The target was a nucleotidyltransferase domain-containing protein from the Terrabacteria group.

Target sequence: MSATDDILDEVVRRIADQVHPRRVILFGSAARGQQHRDSDFDLLVVMPDGTHRRRTAQYLYAHLGSDRPPVDLVVATETDIELHGDTPGYIYRAALREGKELHAA

Starting nanobody, numbered sequentially along the chain: QVQLVESGGGSVQAGGSLRLSCAASGYTDSISFVAWFRQAPGKGDERVAVIWRRGGSTNYADSVKGRFTISQDNAKNTVYLQMNSLKPEDTALYYCASVTRSYGKLTYDNWGQGTQVTVSS

Folding the sequences together gives this model.
């Protein structure tokens, strides 16, 4: 029996509570239904402009807990998405085109 | 290993209440979260409620929201399901399951044997 949805719901709730993002998007193998039980979750966390991307990622890695699978976080601002969301070769494009939106504020 | 044992099932009239217990033993510190499932006759398994051991965050199936409450006593390694305003359609085998923390576990990997709940009109 898969527990994936229950895990993702909690991870998203923790991200939303900790940093109040505009969007959280699941991408990569998990978004395509291709994850194995030891797979990471790839998450694009879209923050308001003015957010320090690196400090936000560091904060989340420190505060999301160890009682969940590993996550790979990509933190971007709304302007990053506007400028580069459709740029070939950027991770944002793949996330926005193939990802599953788990949170929108 | 984690072992899970349910108790508290029985028969009750519609509108009544029951409290189920899910007692965990073994390597209980490894548990990330516990869920209650139910299997009604002729139906598949339904995840009814979940509680995260750290922080106590909960989630519920729409069919039981407002009527059922999941809770935990981590000192006793026990998770409870308080079931109020019971309906005949709540009749099912109720069982608990856990997910062990670490390394990307994506499945419920420990299962109890279940406790029967029967709700009569």
């Amino acid at each position: 029996m898969s527990a994936t949805d229950d895990i993702l719901d909690e991870v998203v709730r923790r991200i939303a509570d900790q940093v109040h993002p505009r969007r959280v998007i699941l991408f990569g193998s998990a978004a395509r239904g291709q994850q194995h039980r030891d797979s990471d979750f790839d998450l694009l966390v879209v923050m308001p402009d003015g957010t320090h991307r690196r400090r936000t990622a560091q904060y989340l890695y420190a505060h999301l807990g160890s009682d969940r699978p590993p996550v790979d976080l990509v933190v971007a601002t709304e302007t990053d998405i506007e400028l580069h969301g459709d740029t070939p070769g950027y991770i944002y494009r793949a996330a926005l085109r193939e990802g599953k939106e788990l949170h929108a504020a | 290993q984690v072992q899970l044992v349910e108790s508290g099932g029985g028969s009750v009239q519609a509108g009544g209440s029951l409290r189920l217990s899910c007692a965990a033993s073994g390597y209980t510190d490894s548990i990330s979260f516990v869920a209650w499932f139910r299997q009604a006759p002729g139906k598949g398994d339904e995840r009814v409620a979940v509680i995260w051991r750290r922080g106590g965050s909960t989630n519920y199936a729409d069919s039981v929201k407002g009527r059922f409450t999941i809770s935990q006593d981590n000192a006793k390694n026990t998770v409870y399901l308080q079931m109020n305003s019971l309906k005949p359609e709540d009749t099912a085998l109720y069982y608990c399951a856990s997910v062990t923390r670490s390394y990307g576990k994506l499945t419920y990997d420990n299962w109890g044997q279940g406790t029967q709940v029967t709700v009569s009109s």

All structures and binding outcomes described here were predicted by computation, and none came from an assay.

## Variant 1: W52I

If I had to sum up the predicted effect of W52I in a word, it would be "worse", and by a wide margin. In the starting design, our first incumbent, CDR2 residue W52 lay against the target's helical I7 and E10 and its loop residue D67. With isoleucine, no reliable complex emerged. The broad indole ring probably bridged helix and loop in a way that a smaller, branched side chain could not.

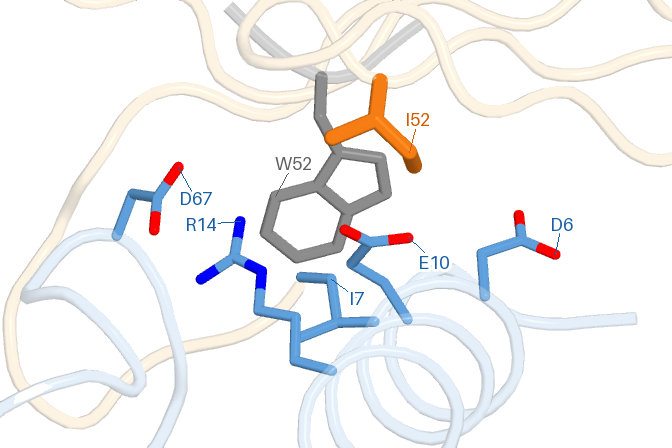
W52I beside target residues I7, E10 and D67, with the old side chain in gray, the new one in orange and the target's residues in blue. These views use one predicted model apiece and draw its polar contacts as dashes; the text counts only contacts that most of the models share.

## Variant 2: V50H

The V50H variant was predicted to associate with the target far less readily than the incumbent. V50, in CDR2, only grazed the target's D6, yet the histidine version could not be placed with confidence. So light a contact explained little, though a larger, polar ring may have crowded its neighbors.

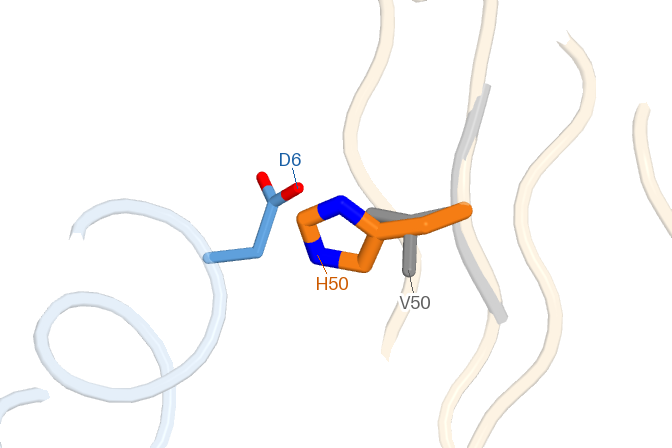
V50H overlaid on the earlier design's pose, with target residue D6.

## Variant 3: Y108H

The binder bearing Y108H was expected to engage the target much less tightly than the incumbent. Y108, in CDR3, made a backbone-to-backbone hydrogen bond with the target's M1, rested against S2 and A3, and hydrogen-bonded to D6. Histidine left the binding mode uncertain. Although also aromatic, it is shorter and probably could not both cover this patch and reach D6.

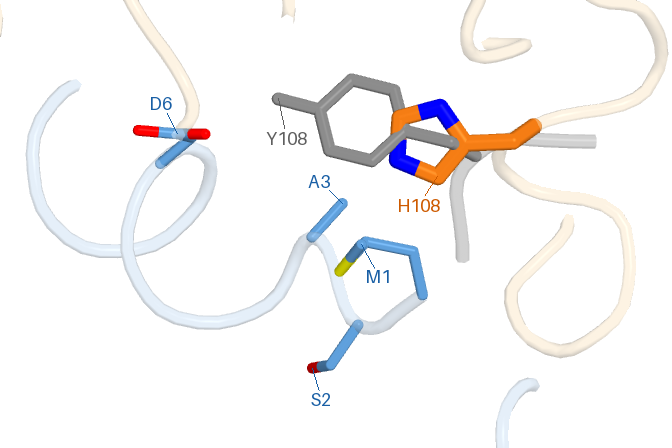
Y108H superimposed on the earlier pose, near target residues M1, S2, A3 and D6.

## Variant 4: R101M

With R101M, the predicted interaction was undermined. CDR3 residue R101 had leaned on the target's D67, and the methionine variant gave no dependable arrangement. Methionine keeps a long, flexible chain but lacks arginine's charge and hydrogen-bond donors, which plausibly mattered beside an acidic loop residue.

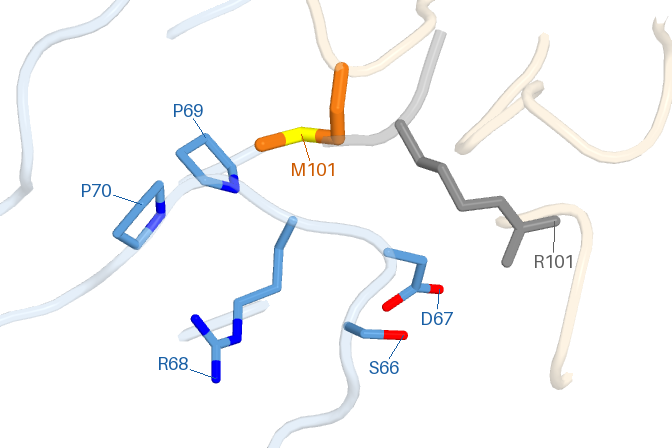
R101M laid onto the earlier pose, alongside the target loop from S66 to P70.

## Variant 5: S32H

For S32H, the computed verdict was "much worse". S32, in CDR1, sat against the target's D67 and hydrogen-bonded to its backbone. No convincing complex was found with histidine. Serine can offer a hydrogen bond at very close quarters, where an imidazole ring was probably too bulky to fit.

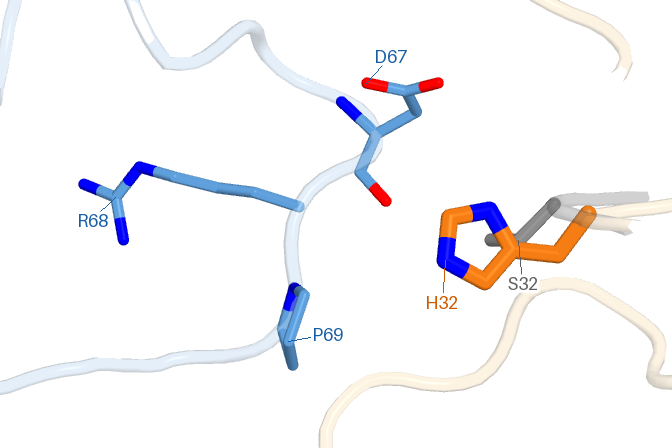
S32H with target residues D67, R68 and P69.

## Variant 6: R54E

The R54E variant was predicted to associate about as readily as the incumbent. In CDR2, R54 touched the target's D67 but lay near the similarly charged R14. Glutamate still touched D67, which now became the like-charged neighbor, and elsewhere the binder's N59 lost its hydrogen bond to the target's D9. Between a basic and an acidic residue, reversing the charge may simply have traded one repulsion for another. The incumbent stayed.

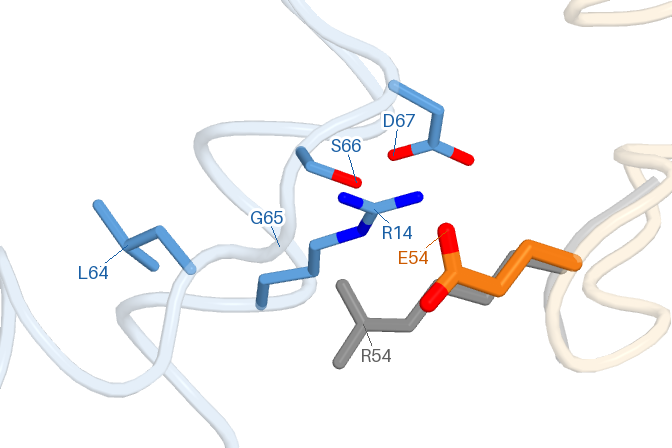
R54E with target residues R14, G65, S66 and D67.

## Variant 7: F33A

The binder carrying F33A was modelled as holding the target far less tightly than the incumbent. F33, in CDR1, covered A3, D6 and I7 on one face of the target's N-terminal helix. Trimming it to a methyl group left no trustworthy pose, which suggested that the ring supplied essential nonpolar packing against that helix.

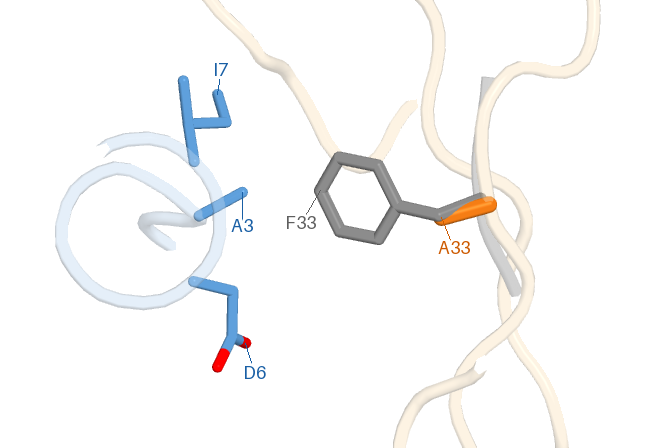
F33A overlaid on the earlier pose, facing target residues A3, D6 and I7.

## Variant 8: W52N

The swap W52N severely weakened the predicted interaction. The tryptophan that had spanned the target's I7, E10 and D67 gave way to a small amide, and the complex could not be modelled reliably. Asparagine might seem a fair partner for acidic residues, but it fared as poorly as nonpolar isoleucine. Together, the two swaps pointed to the size and flat shape of tryptophan as what counted.

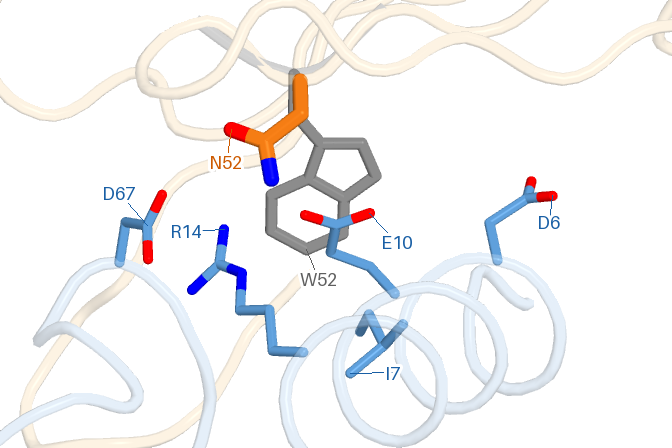
W52N superimposed on the earlier pose, with target residues I7, E10 and D67.

## Variant 9: L106N

In a word, the prediction for L106N was "better". L106, in CDR3, packed against the target's R37, F41 and P69, while its backbone hydrogen-bonded to that of A3. Asparagine kept the backbone bond and the contact with F41, a strand residue, but gave up R37 and P69 and met I7 instead.

The amide made no new hydrogen bond, so the contacts did not fully explain the gain. Perhaps it let CDR3 settle more comfortably against the helix. This variant became the incumbent.

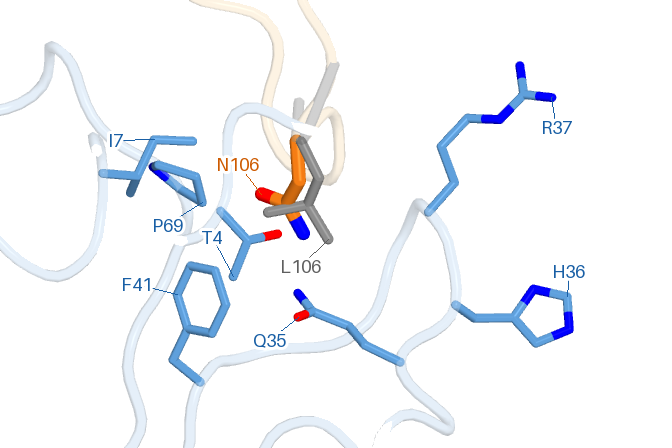
L106N among target residues I7, R37, F41 and P69.

## Variant 10: T107D

The T107D variant was expected to associate more readily than the incumbent. Both threonine and aspartate at this CDR3 position rested on the target's M1, so the contacts offered no direct explanation. The added negative charge may have suited the target's positively charged R37, although no salt bridge appeared in this model. D107 was carried forward with N106.

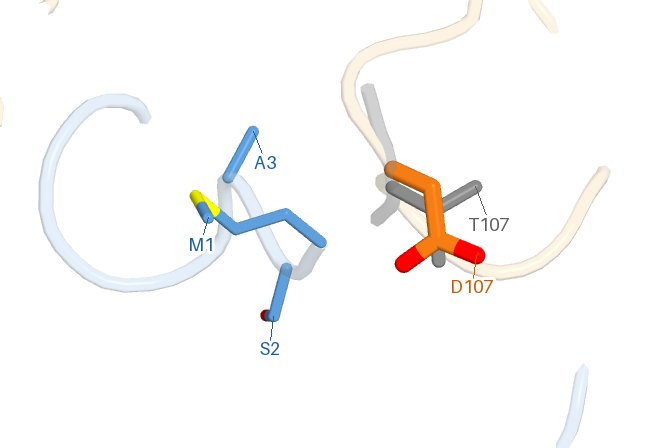
T107D beside target residues M1, S2 and A3.

## Variant 11: G104I

The binder bearing G104I was predicted to engage the target about as tightly as the incumbent. G104, in CDR3, used its backbone to hydrogen-bond with the target's loop residue D38. Isoleucine lost that bonding and merely brushed R37 and D38. The even result suggested that this attachment was dispensable, or that its loss was offset in some way the contacts did not show. Glycine was retained.

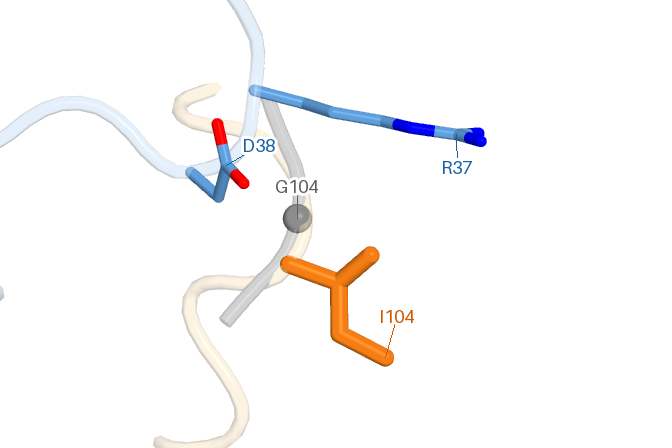
G104I next to target residues R37 and D38.

## Variant 12: R54P

Because of R54P, the modelled interaction was badly undermined. In the incumbent of this stage, R54 only skimmed the target's R14, G65, S66 and D67, yet proline produced no credible complex. Since glutamate had been tolerated, losing arginine's charge was an unlikely cause. Proline restricts the backbone and removes its amide hydrogen, so it may have distorted the CDR2 loop that also held W52.

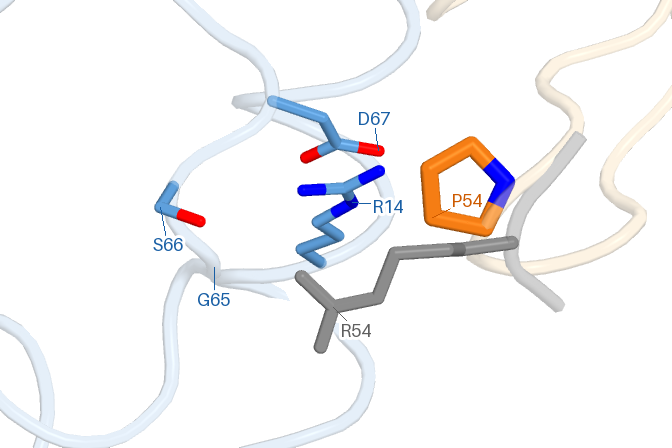
R54P laid onto the earlier pose, near target residues R14, G65, S66 and D67.

## Variant 13: V99Y

One word for the computed effect of V99Y would be "better". V99, in CDR3, hardly reached the target's A3, whereas tyrosine packed against both I7 on the helix and P69 in the loop. Elsewhere, the binder's V50 now pressed on the target's D6, and its R101 on the target's R68.

The larger ring probably filled space that valine had left open between two nonpolar side chains, helping the surrounding surfaces close together. Y99 joined N106 and D107 in the new incumbent.

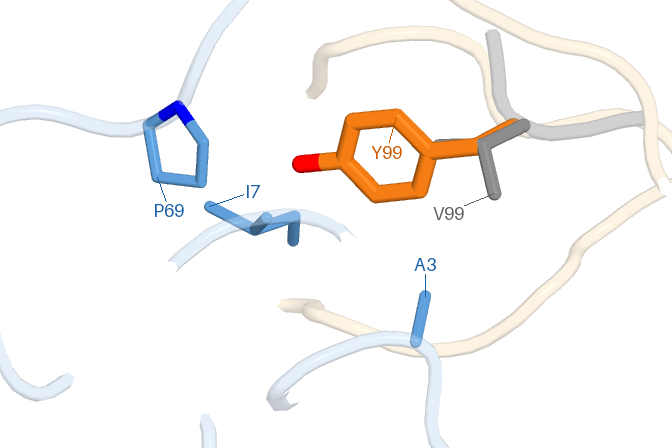
V99Y with target residues A3, I7 and P69.

## Variant 14: S32G

The S32G variant was predicted to associate less readily than the incumbent. Without the serine side chain, the hydrogen bond to the backbone of the target's D67 disappeared, and glycine scarcely touched that residue. The setback was milder than with histidine. This position seemed to need a small polar group, with histidine offering too much bulk and glycine nothing to bond with.

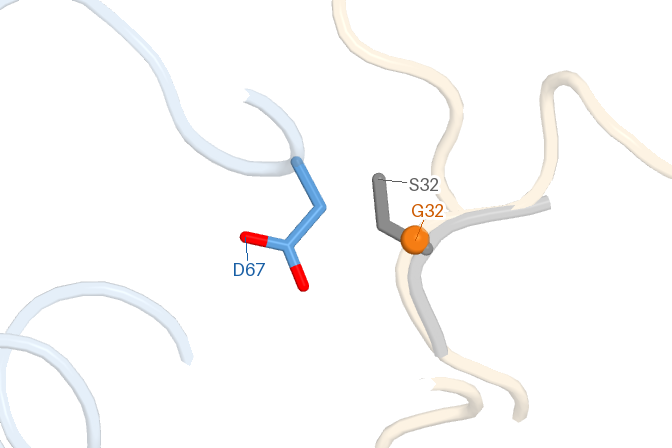
S32G beside target residue D67.

## Variant 15: Y108R

With Y108R, the binder was expected to grip the target far less tightly than the incumbent did. Y108 had lain across the target's M1, S2 and A3, with hydrogen bonds to the M1 backbone and to D6. Arginine yielded no well-defined pose, even though it could in principle pair with an aspartate. Taken with the histidine result, this implied that the site depended on tyrosine's particular combination of ring and hydroxyl.

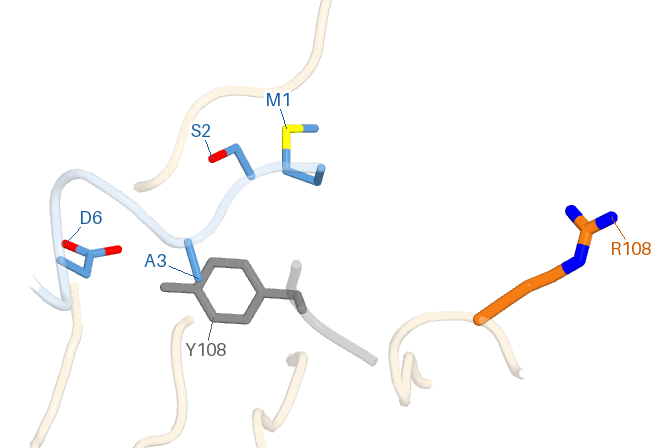
Y108R overlaid on the earlier pose, with target residues M1, S2, A3 and D6.

## Variant 16: Y99D

The swap Y99D greatly weakened the computed interaction. It removed the ring that sat against the target's I7 and P69, and no reliable complex remained. Aspartate is short and charged, and would probably be costly to bury beside those nonpolar residues. The order of tyrosine, then valine, then aspartate fitted a site that rewarded hydrophobic surface.

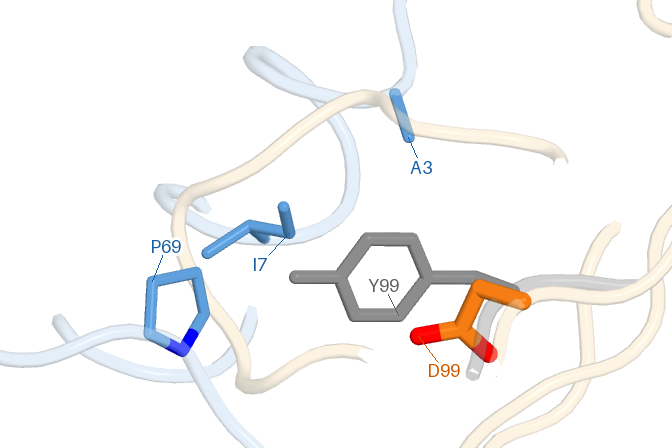
Y99D superimposed on the earlier pose, near target residues A3, I7 and P69.

## The resulting design

The best design overall was variant 13, which combined V99Y/L106N/T107D, all in CDR3. It was predicted to bind far better than the starting nanobody, although confidence in its modelled interface was only moderate.

Final sequence: QVQLVESGGGSVQAGGSLRLSCAASGYTDSISFVAWFRQAPGKGDERVAVIWRRGGSTNYADSVKGRFTISQDNAKNTVYLQMNSLKPEDTALYYCASYTRSYGKNDYDNWGQGTQVTVSS

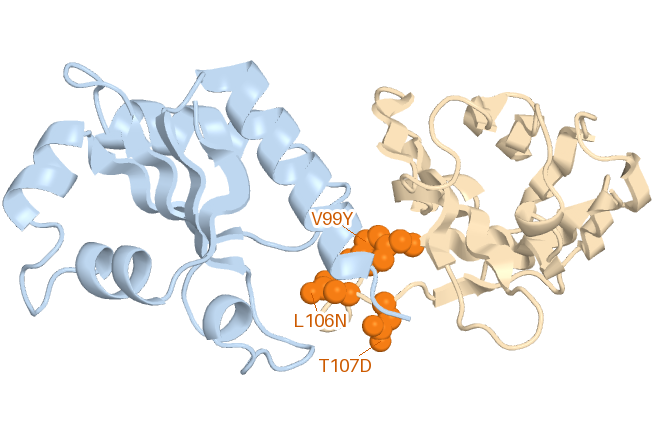
The whole final complex, with the target in pale blue, the binder in pale orange and the V99Y/L106N/T107D side chains as orange spheres.

## What this target wanted

The predictions favored large aromatic side chains around the target's N-terminus and first helix. The binder's F33 covered A3, D6 and I7, its W52 linked I7 and E10 to D67, its Y99 joined I7 to P69, and its Y108 lay along M1 to A3 while bonding to D6.

Polar groups completed the modelled interface. Binder position 32 favored a small hydrogen-bonding side chain for the target's D67 backbone, and position 101 favored arginine, which in the final model bonded to the backbone of the target's R68. Asparagine was preferred to leucine at 106, and aspartate to threonine at 107, where the final model showed a salt bridge to the target's R37. Other contacts were never tested by a swap: framework residues F37, D45 and W111 against the target's M1, R47 paired with its D6, and S57 bonded to its E10 and R13.

Binder positions 54 and 104 allowed some freedom, accepting glutamate and isoleucine without predicted gain. The predictions argued against shrinking the key aromatics or replacing them with charged residues, against histidine at 32 or 50, against stripping the polar group from 32 or 101, and against proline at 54.